Nanobody design against the twitching motility protein PilT

The target, from bacterial PilT and possibly a single domain of it: MIQLIVGEKGKGKTKVLLEKLGEAAASAKGNVVFIDKDMSHIYEVKNSVRLINCSEYGITNPDEFNGFVSGIMSADHDLEDLFIDRFLLVSYQKDKDEVADSLRKIEELSNKSDVKITVSLSLSKEQLPADLQEKVLVAL

The starting nanobody: EVQLQASGGGLVQAGGSLRLSCAASRSIFDFVILGWYRQAPGKQRELVASIVGPSIPLYPDSVKGRFAISRDNAENTVYLQMNSLKPEDTAVYYCNTTDRRWESFWGQGTQVTVSS

A model of the two together, with the target as the first chain:
Amino acid sequence: MIQLIVGEKGKGKTKVLLEKLGEAAASAKGNVVFIDKDMSHIYEVKNSVRLINCSEYGITNPDEFNGFVSGIMSADHDLEDLFIDRFLLVSYQKDKDEVADSLRKIEELSNKSDVKITVSLSLSKEQLPADLQEKVLVAL
Amino acid sequence: EVQLQASGGGLVQAGGSLRLSCAASRSIFDFVILGWYRQAPGKQRELVASIVGPSIPLYPDSVKGRFAISRDNAENTVYLQMNSLKPEDTAVYYCNTTDRRWESFWGQGTQVTVSS
Repeated sequence: MIQLIVGEKGKGKTKVLLEKLGEAAASAKGNVVFIDKDMSHIYEVKNSVRLINCSEYGITNPDEFNGFVSGIMSADHDLEDLFIDRFLLVSYQKDKDEVADSLRKIEELSNKSDVKITVSLSLSKEQLPADLQEKVLVAL
Repeated sequence: EVQLQASGGGLVQAGGSLRLSCAASRSIFDFVILGWYRQAPGKQRELVASIVGPSIPLYPDSVKGRFAISRDNAENTVYLQMNSLKPEDTAVYYCNTTDRRWESFWGQGTQVTVSS
């Protein structure tokens, strides 16, 4: 299952994401992983959550990001929840038309692995195709 | 704790090649992330190659097409093939692994020096 947190930059998406992350960490029996572009939120994340700075792994385009996520899911069999902040930035999106395709690939990985994935995006709900609008948990 | 031993460094002329090895004290199949890093004097440590689970290798643009990471699960060894070496590739090279508990382990480095 994929869940989207959407809104323009500066609308508080990261705060909402961190709140959902805290809830997941409190109830999780398996691993909770948080992917971000940098380590700026390290002091806002519980010690039980694994923060990944994806800029450290050589990702340069959306397909490589999808492979990175797929690799984590394949290697960590105890993964319950995956949180991705600043999706457009961490996945190297250059074109709005590519965003939906990338999200659908992430959704496919989520369903295959039975891992809940929560993603923050700096765009409005109306900028998403209808099928992805149905996945919006929070619009800011 | 995991012990990692990097080797294979040395002095090479620009345009040359080197292959680095990183031997692990336990099965590398159990790791989520395998990586090679380098640190030049006065600079921050930087990634030059990674493998995440069974996915394809990842490289920053500075080495893409020149460096290749691989692994031999039977030998518990990670390799870095470095081709078309440039003086700016001069650094101490380190291997790093992250296990399924998300604990990170660093090896001792091996010096690579590329002369012009």

The site on PilT combined helical residues, including F68, G71, I72, S74 and A75, with the loop from Y57 to T60, the loop residue D76 and the strand residues V33, R50 and I52. In the starting design, the binder's CDR2 lay against the helical surface and the Y57 loop, helped by CDR1 and the framework, while CDR3 reached the strands. Numbering is sequential along each chain and follows no antibody scheme. Every verdict on binding here, like every structure, came from computation rather than measurement.

Round 1 made the replacement I33T in CDR1, which the calculation disfavored. The isoleucine had rested against target Y57, and the variant could not be placed reliably. A smaller, more polar side chain probably covered that aromatic ring less well.

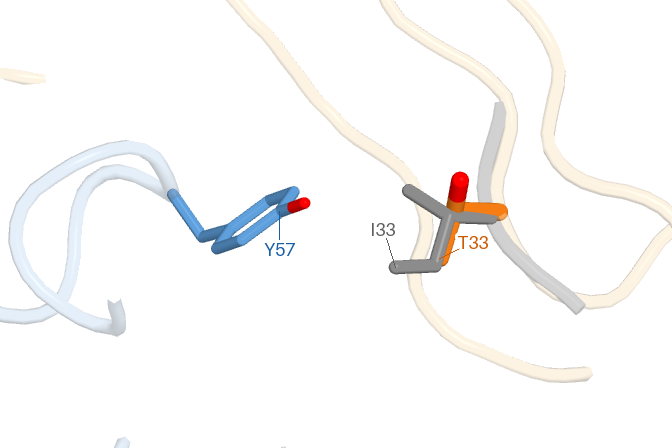
I33T near target Y57, overlaid on the earlier pose, with the old side chain gray, the new one orange and target residues blue. In every panel, a dashed line is a polar contact in that particular model; the text follows the consensus of the predictions, so the two can differ.

Round 2 tried G53E in CDR2, and the modelled interaction got weaker. The glycine had just brushed target G71 and A75, and with glutamate no dependable binding arrangement emerged. There may have been little room for a side chain so close to the helix.

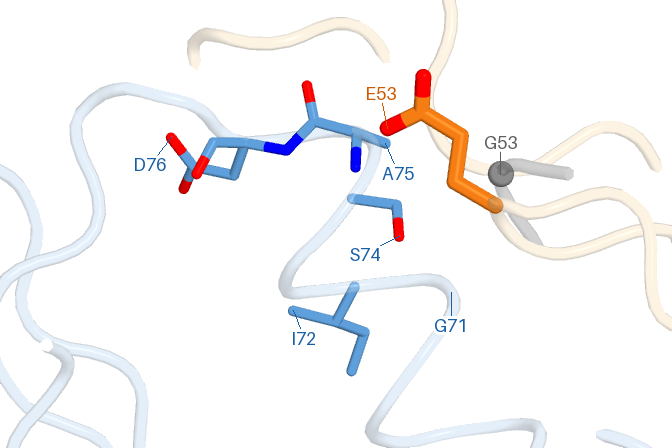
G53E overlaid on the earlier pose, with target G71, I72, S74, A75 and D76.

V52Y, in round 3, was predicted to weaken binding. This CDR2 valine had nestled against target F68, G71 and I72, a nonpolar patch suited to a compact side chain. The variant's placement was uncertain, so crowding by the tyrosine ring is only an inference.

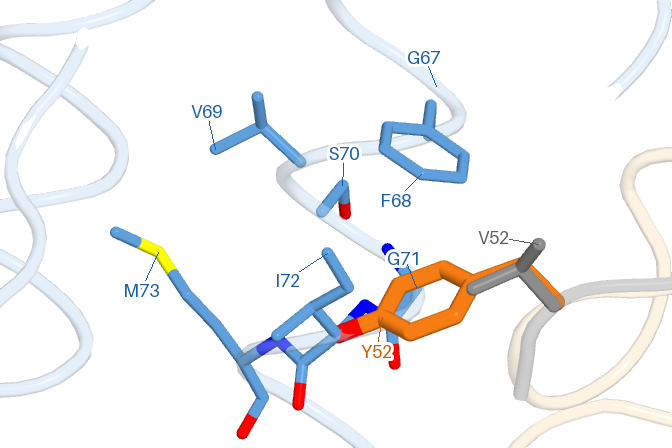
V52Y overlaid on the earlier pose, with target residues G67 to M73.

Round 4 tested G53Q, and the calculation disfavored it. The light contact with target G71 and A75 gave way to a complex that could not be modelled with confidence. Glutamine is neutral, which suggested that size or the loss of glycine's backbone freedom mattered more than charge.

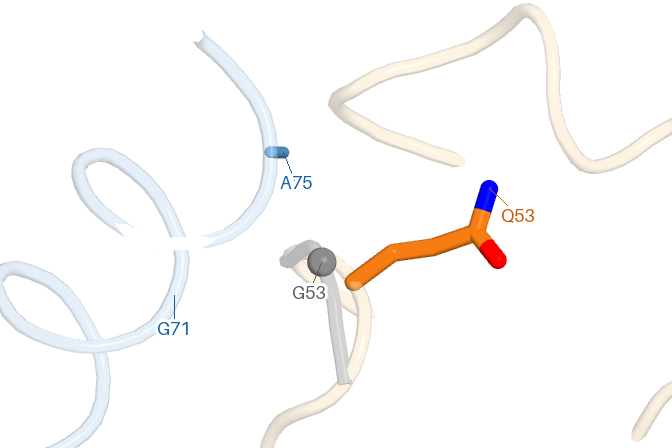
G53Q with target G71 and A75.

In round 5, R101Y in CDR3 weakened the modelled interaction. The arginine had hydrogen-bonded to target R50 through its backbone, and the variant found no convincing position. Tyrosine has the same backbone groups, so that contact does not explain the result. The starting sequence remained the best design so far.

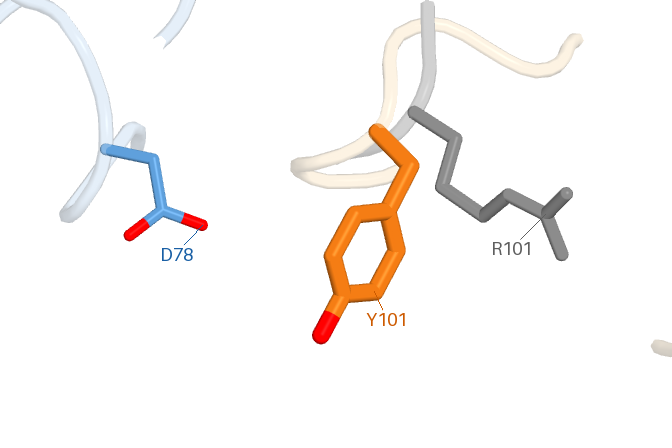
R101Y with target D78.

Round 6 introduced P57K in CDR2, which was favored by the calculation and carried forward. Neither residue made lasting contact with the target, but the neighboring binder residue I56 now settled against target G67. Removing proline's backbone constraint may have let the loop fit more closely.

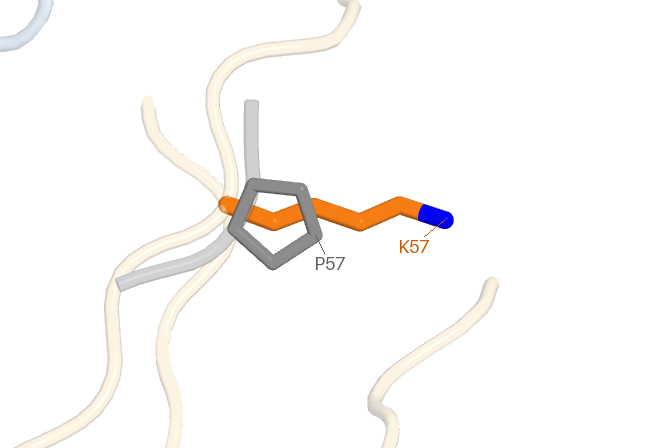
P57K, with no target residue close enough to be drawn.

W102Y in CDR3 followed in round 7 and was predicted to strengthen binding. The tryptophan had lain against target V33, R50, I52 and I72, with a hydrogen bond to D76 and another from its backbone to R50. Tyrosine gave up the I72 contact and the backbone bond, kept the rest and also pressed against D76. Its smaller, hydroxyl-tipped ring may have better suited a nonpolar patch with an acidic edge. P57K/W102Y became the best design so far.

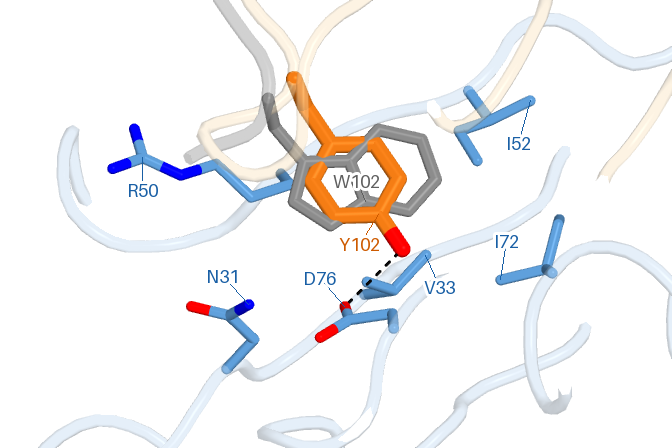
W102Y with target N31, V33, R50, I52, I72 and D76.

Round 8 added T98L in CDR3, and the modelled interaction got stronger. Both side chains only grazed target Y57, but binder I33 gained a contact with target F68. Leucine may have helped indirectly, by supporting the nonpolar residues facing those two rings. The replacement was kept.

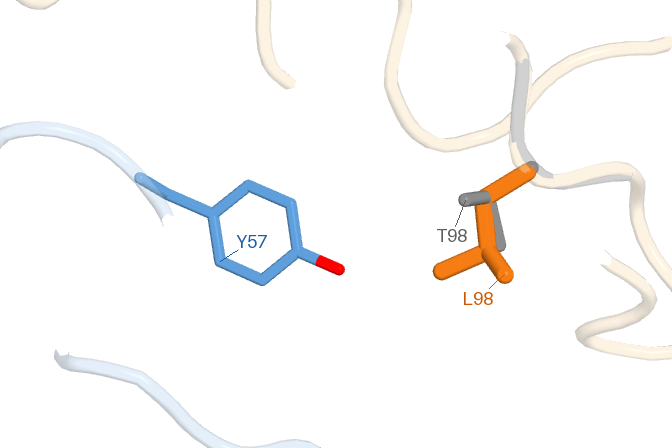
T98L with target Y57.

Round 9 applied G53E to this updated design, and predicted binding fell sharply. Where glycine had skimmed target G71 and A75, glutamate also reached S70 and S74 but engaged none of them firmly. Binder V52 gained contact with target I72, while binder P54 lost its hold on target S74. The added side chain seemed to shift the loop while contributing little itself.

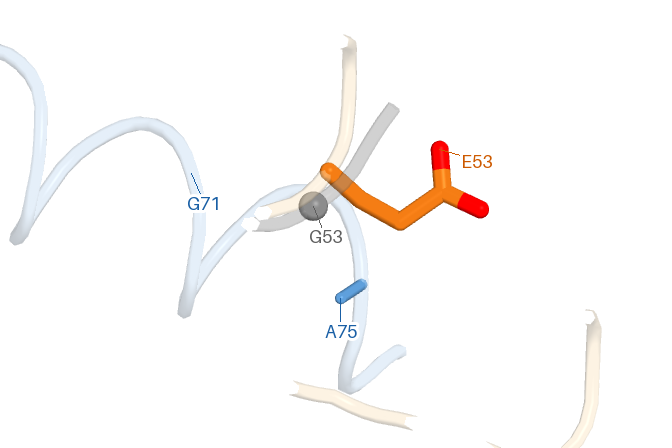
G53E with target G71 and A75.

In round 10, the calculation favored I28L in CDR1. Neither side chain contacted the target consistently, although binder V52 recovered its packing against target I72, which had lapsed since the start. The contacts do not show how the replacement brought that about. I28L/P57K/T98L/W102Y became the best design so far.

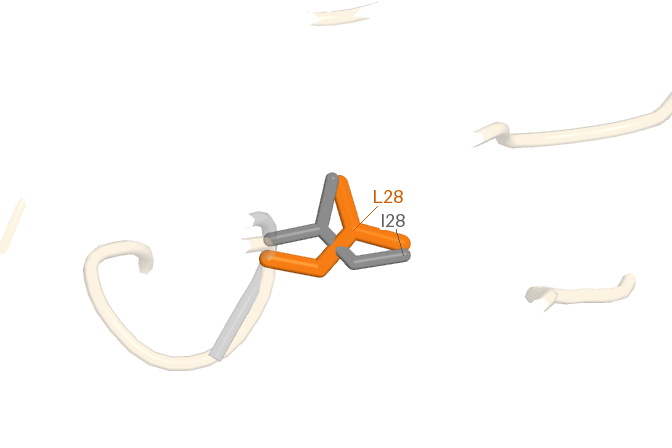
I28L, with no target residue close enough to be drawn.

E103R, in round 11, left predicted binding about the same and was not adopted. This CDR3 glutamate had formed a salt bridge with target R50 in the starting design, but by now it had no stable partner on the target, and arginine found none either. That probably explains why reversing the charge mattered so little.

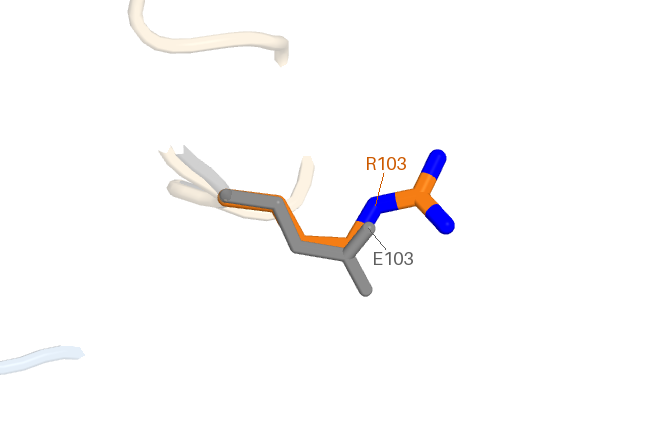
E103R, with no target residue close enough to be drawn.

Round 12 returned to G53Q, and the modelled interaction became far weaker. Glycine had still sat lightly against target G71 and A75, whereas the variant again lacked a trustworthy pose. The replacements kept since round 4 had apparently made no room for glutamine.

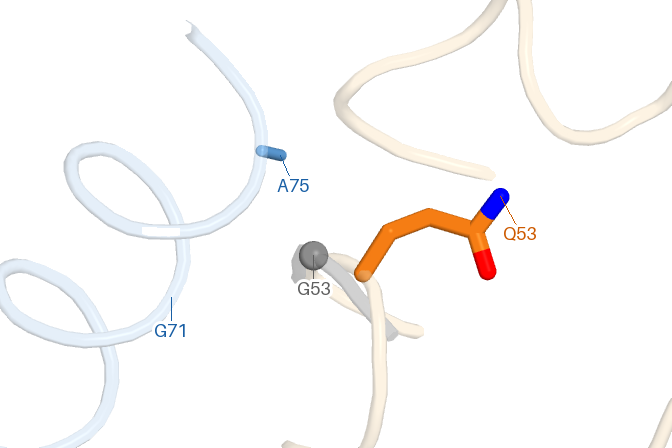
G53Q with target G71 and A75.

Round 13 made Y59K in CDR2, which was strongly disfavored by the calculation. Tyrosine had made glancing contact with target G58 and T60, and lysine retained only the former. The hydrogen bond from binder K64 to target T60 also disappeared, suggesting that the ring had helped organize this edge of the interface.

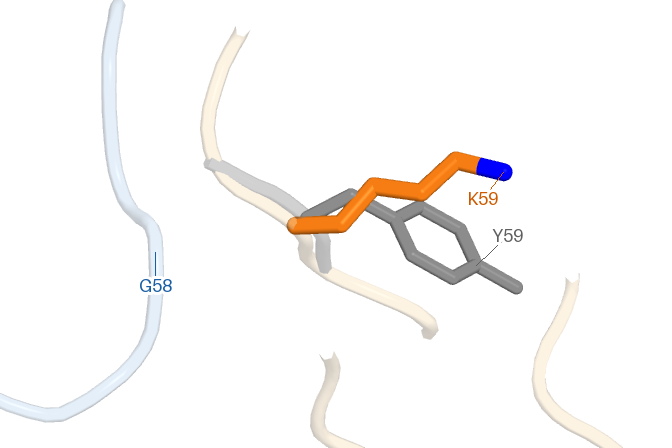
Y59K with target G58.

With R101Q in round 14, the modelled interaction was essentially unchanged, and arginine stayed. Glutamine preserved the backbone hydrogen bond to target R50. Taken with R101Y, this suggested that the position needed no positive charge but accommodated a flexible polar side chain better than a bulky ring.

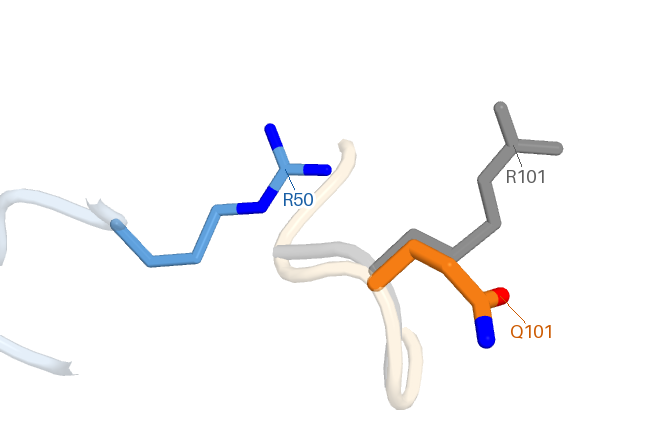
R101Q with target R50.

Round 15 tried I56W in CDR2, which was predicted to weaken binding. Tryptophan kept the isoleucine's contact with target G67, packed against target E64 and hydrogen-bonded to its backbone. However, binder L47 parted from target E56, binder S50 lost its bond to the backbone of target Y57, and binder V52 lost target I72. The large ring may have won its local contacts by displacing the surrounding binding surface.

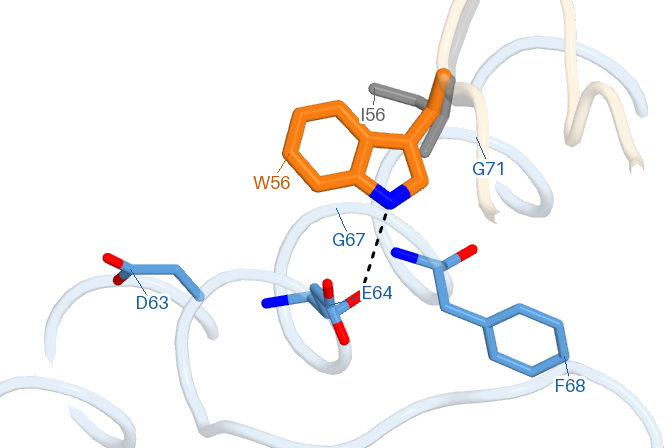
I56W with target D63, E64, G67, F68 and G71.

In round 16, Y102F made the modelled interaction weaker. Phenylalanine still lay against target V33, R50 and I52 and added L51, but lost both the packing and the hydrogen bond with D76. The backbone bond from binder R101 to target R50 went too. As the two side chains differ only by a hydroxyl, that group probably anchored this part of CDR3.

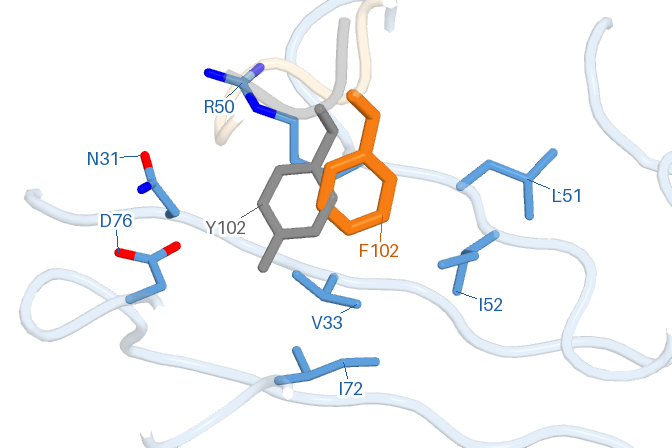
Y102F with target N31, V33, R50, L51, I52, I72 and D76.

Round 17 tested G53Y, and the calculation disfavored it by a wide margin. In place of glycine's faint contact with target G71 and A75, tyrosine pressed on S74 and A75. Binder R100 gained packing against target A75, as did binder Y102 against target I72, but binder V52, P54 and L58 lost target I72, S74 and F68, respectively. Once more, a side chain here appeared to unseat CDR2 from the helix.

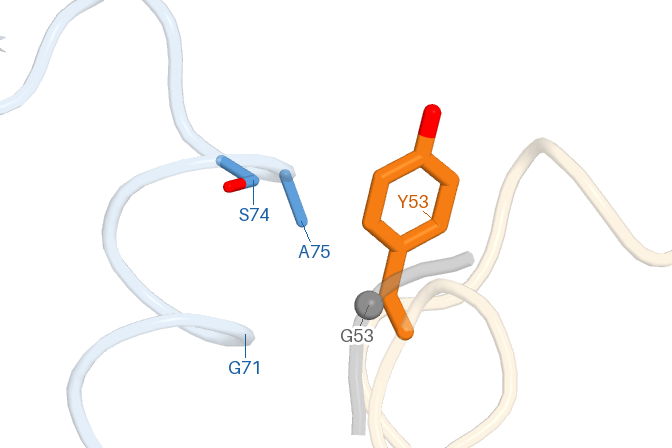
G53Y with target G71, S74 and A75.

The best design overall was I28L/P57K/T98L/W102Y, which had a confidently modelled interface and was favored far above the start by the calculation. Its sequence was: EVQLQASGGGLVQAGGSLRLSCAASRSLFDFVILGWYRQAPGKQRELVASIVGPSIKLYPDSVKGRFAISRDNAENTVYLQMNSLKPEDTAVYYCNTLDRRYESFWGQGTQVTVSS

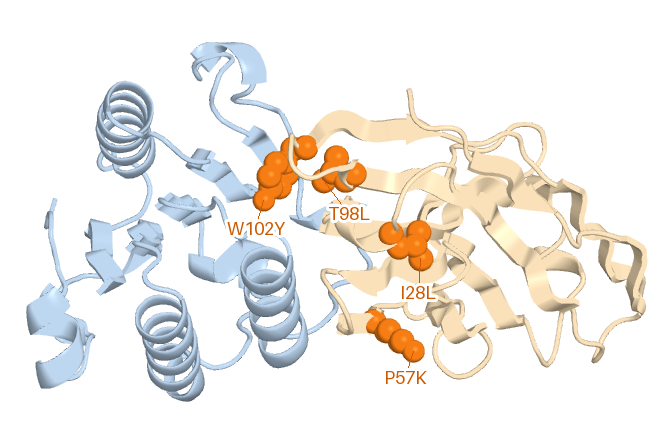
The final complex, with the target pale blue, the binder pale orange and the side chains that differ from the start as orange spheres.

Against this target, the predictions favored a close, largely nonpolar fit over Y57 and the helical surface from G67 to A75, carried by binder V32, I33, L47, V52, P54, I56 and L58, with glycine at binder position 53. At binder position 102 they favored tyrosine, whose ring covered the target's strands while its hydroxyl could reach target D76. Polar contacts surrounded this core, from binder S50 to the backbone of target Y57, binder K64 to target T60 and E64, binder R100 to the backbone of target A75, and the backbone of binder R101 to target R50.

The predictions also preferred L28, K57, Y59 and L98 in the binder despite their scant direct contact, and were indifferent to R101Q and E103R. They argued against replacing binder G53, whether with a charged, polar or aromatic residue, against large rings at binder positions 52, 56 and 101, and against I33T, Y59K and Y102F. For I56W and G53Y, new local contacts came with the loss of established ones and with weaker predicted binding.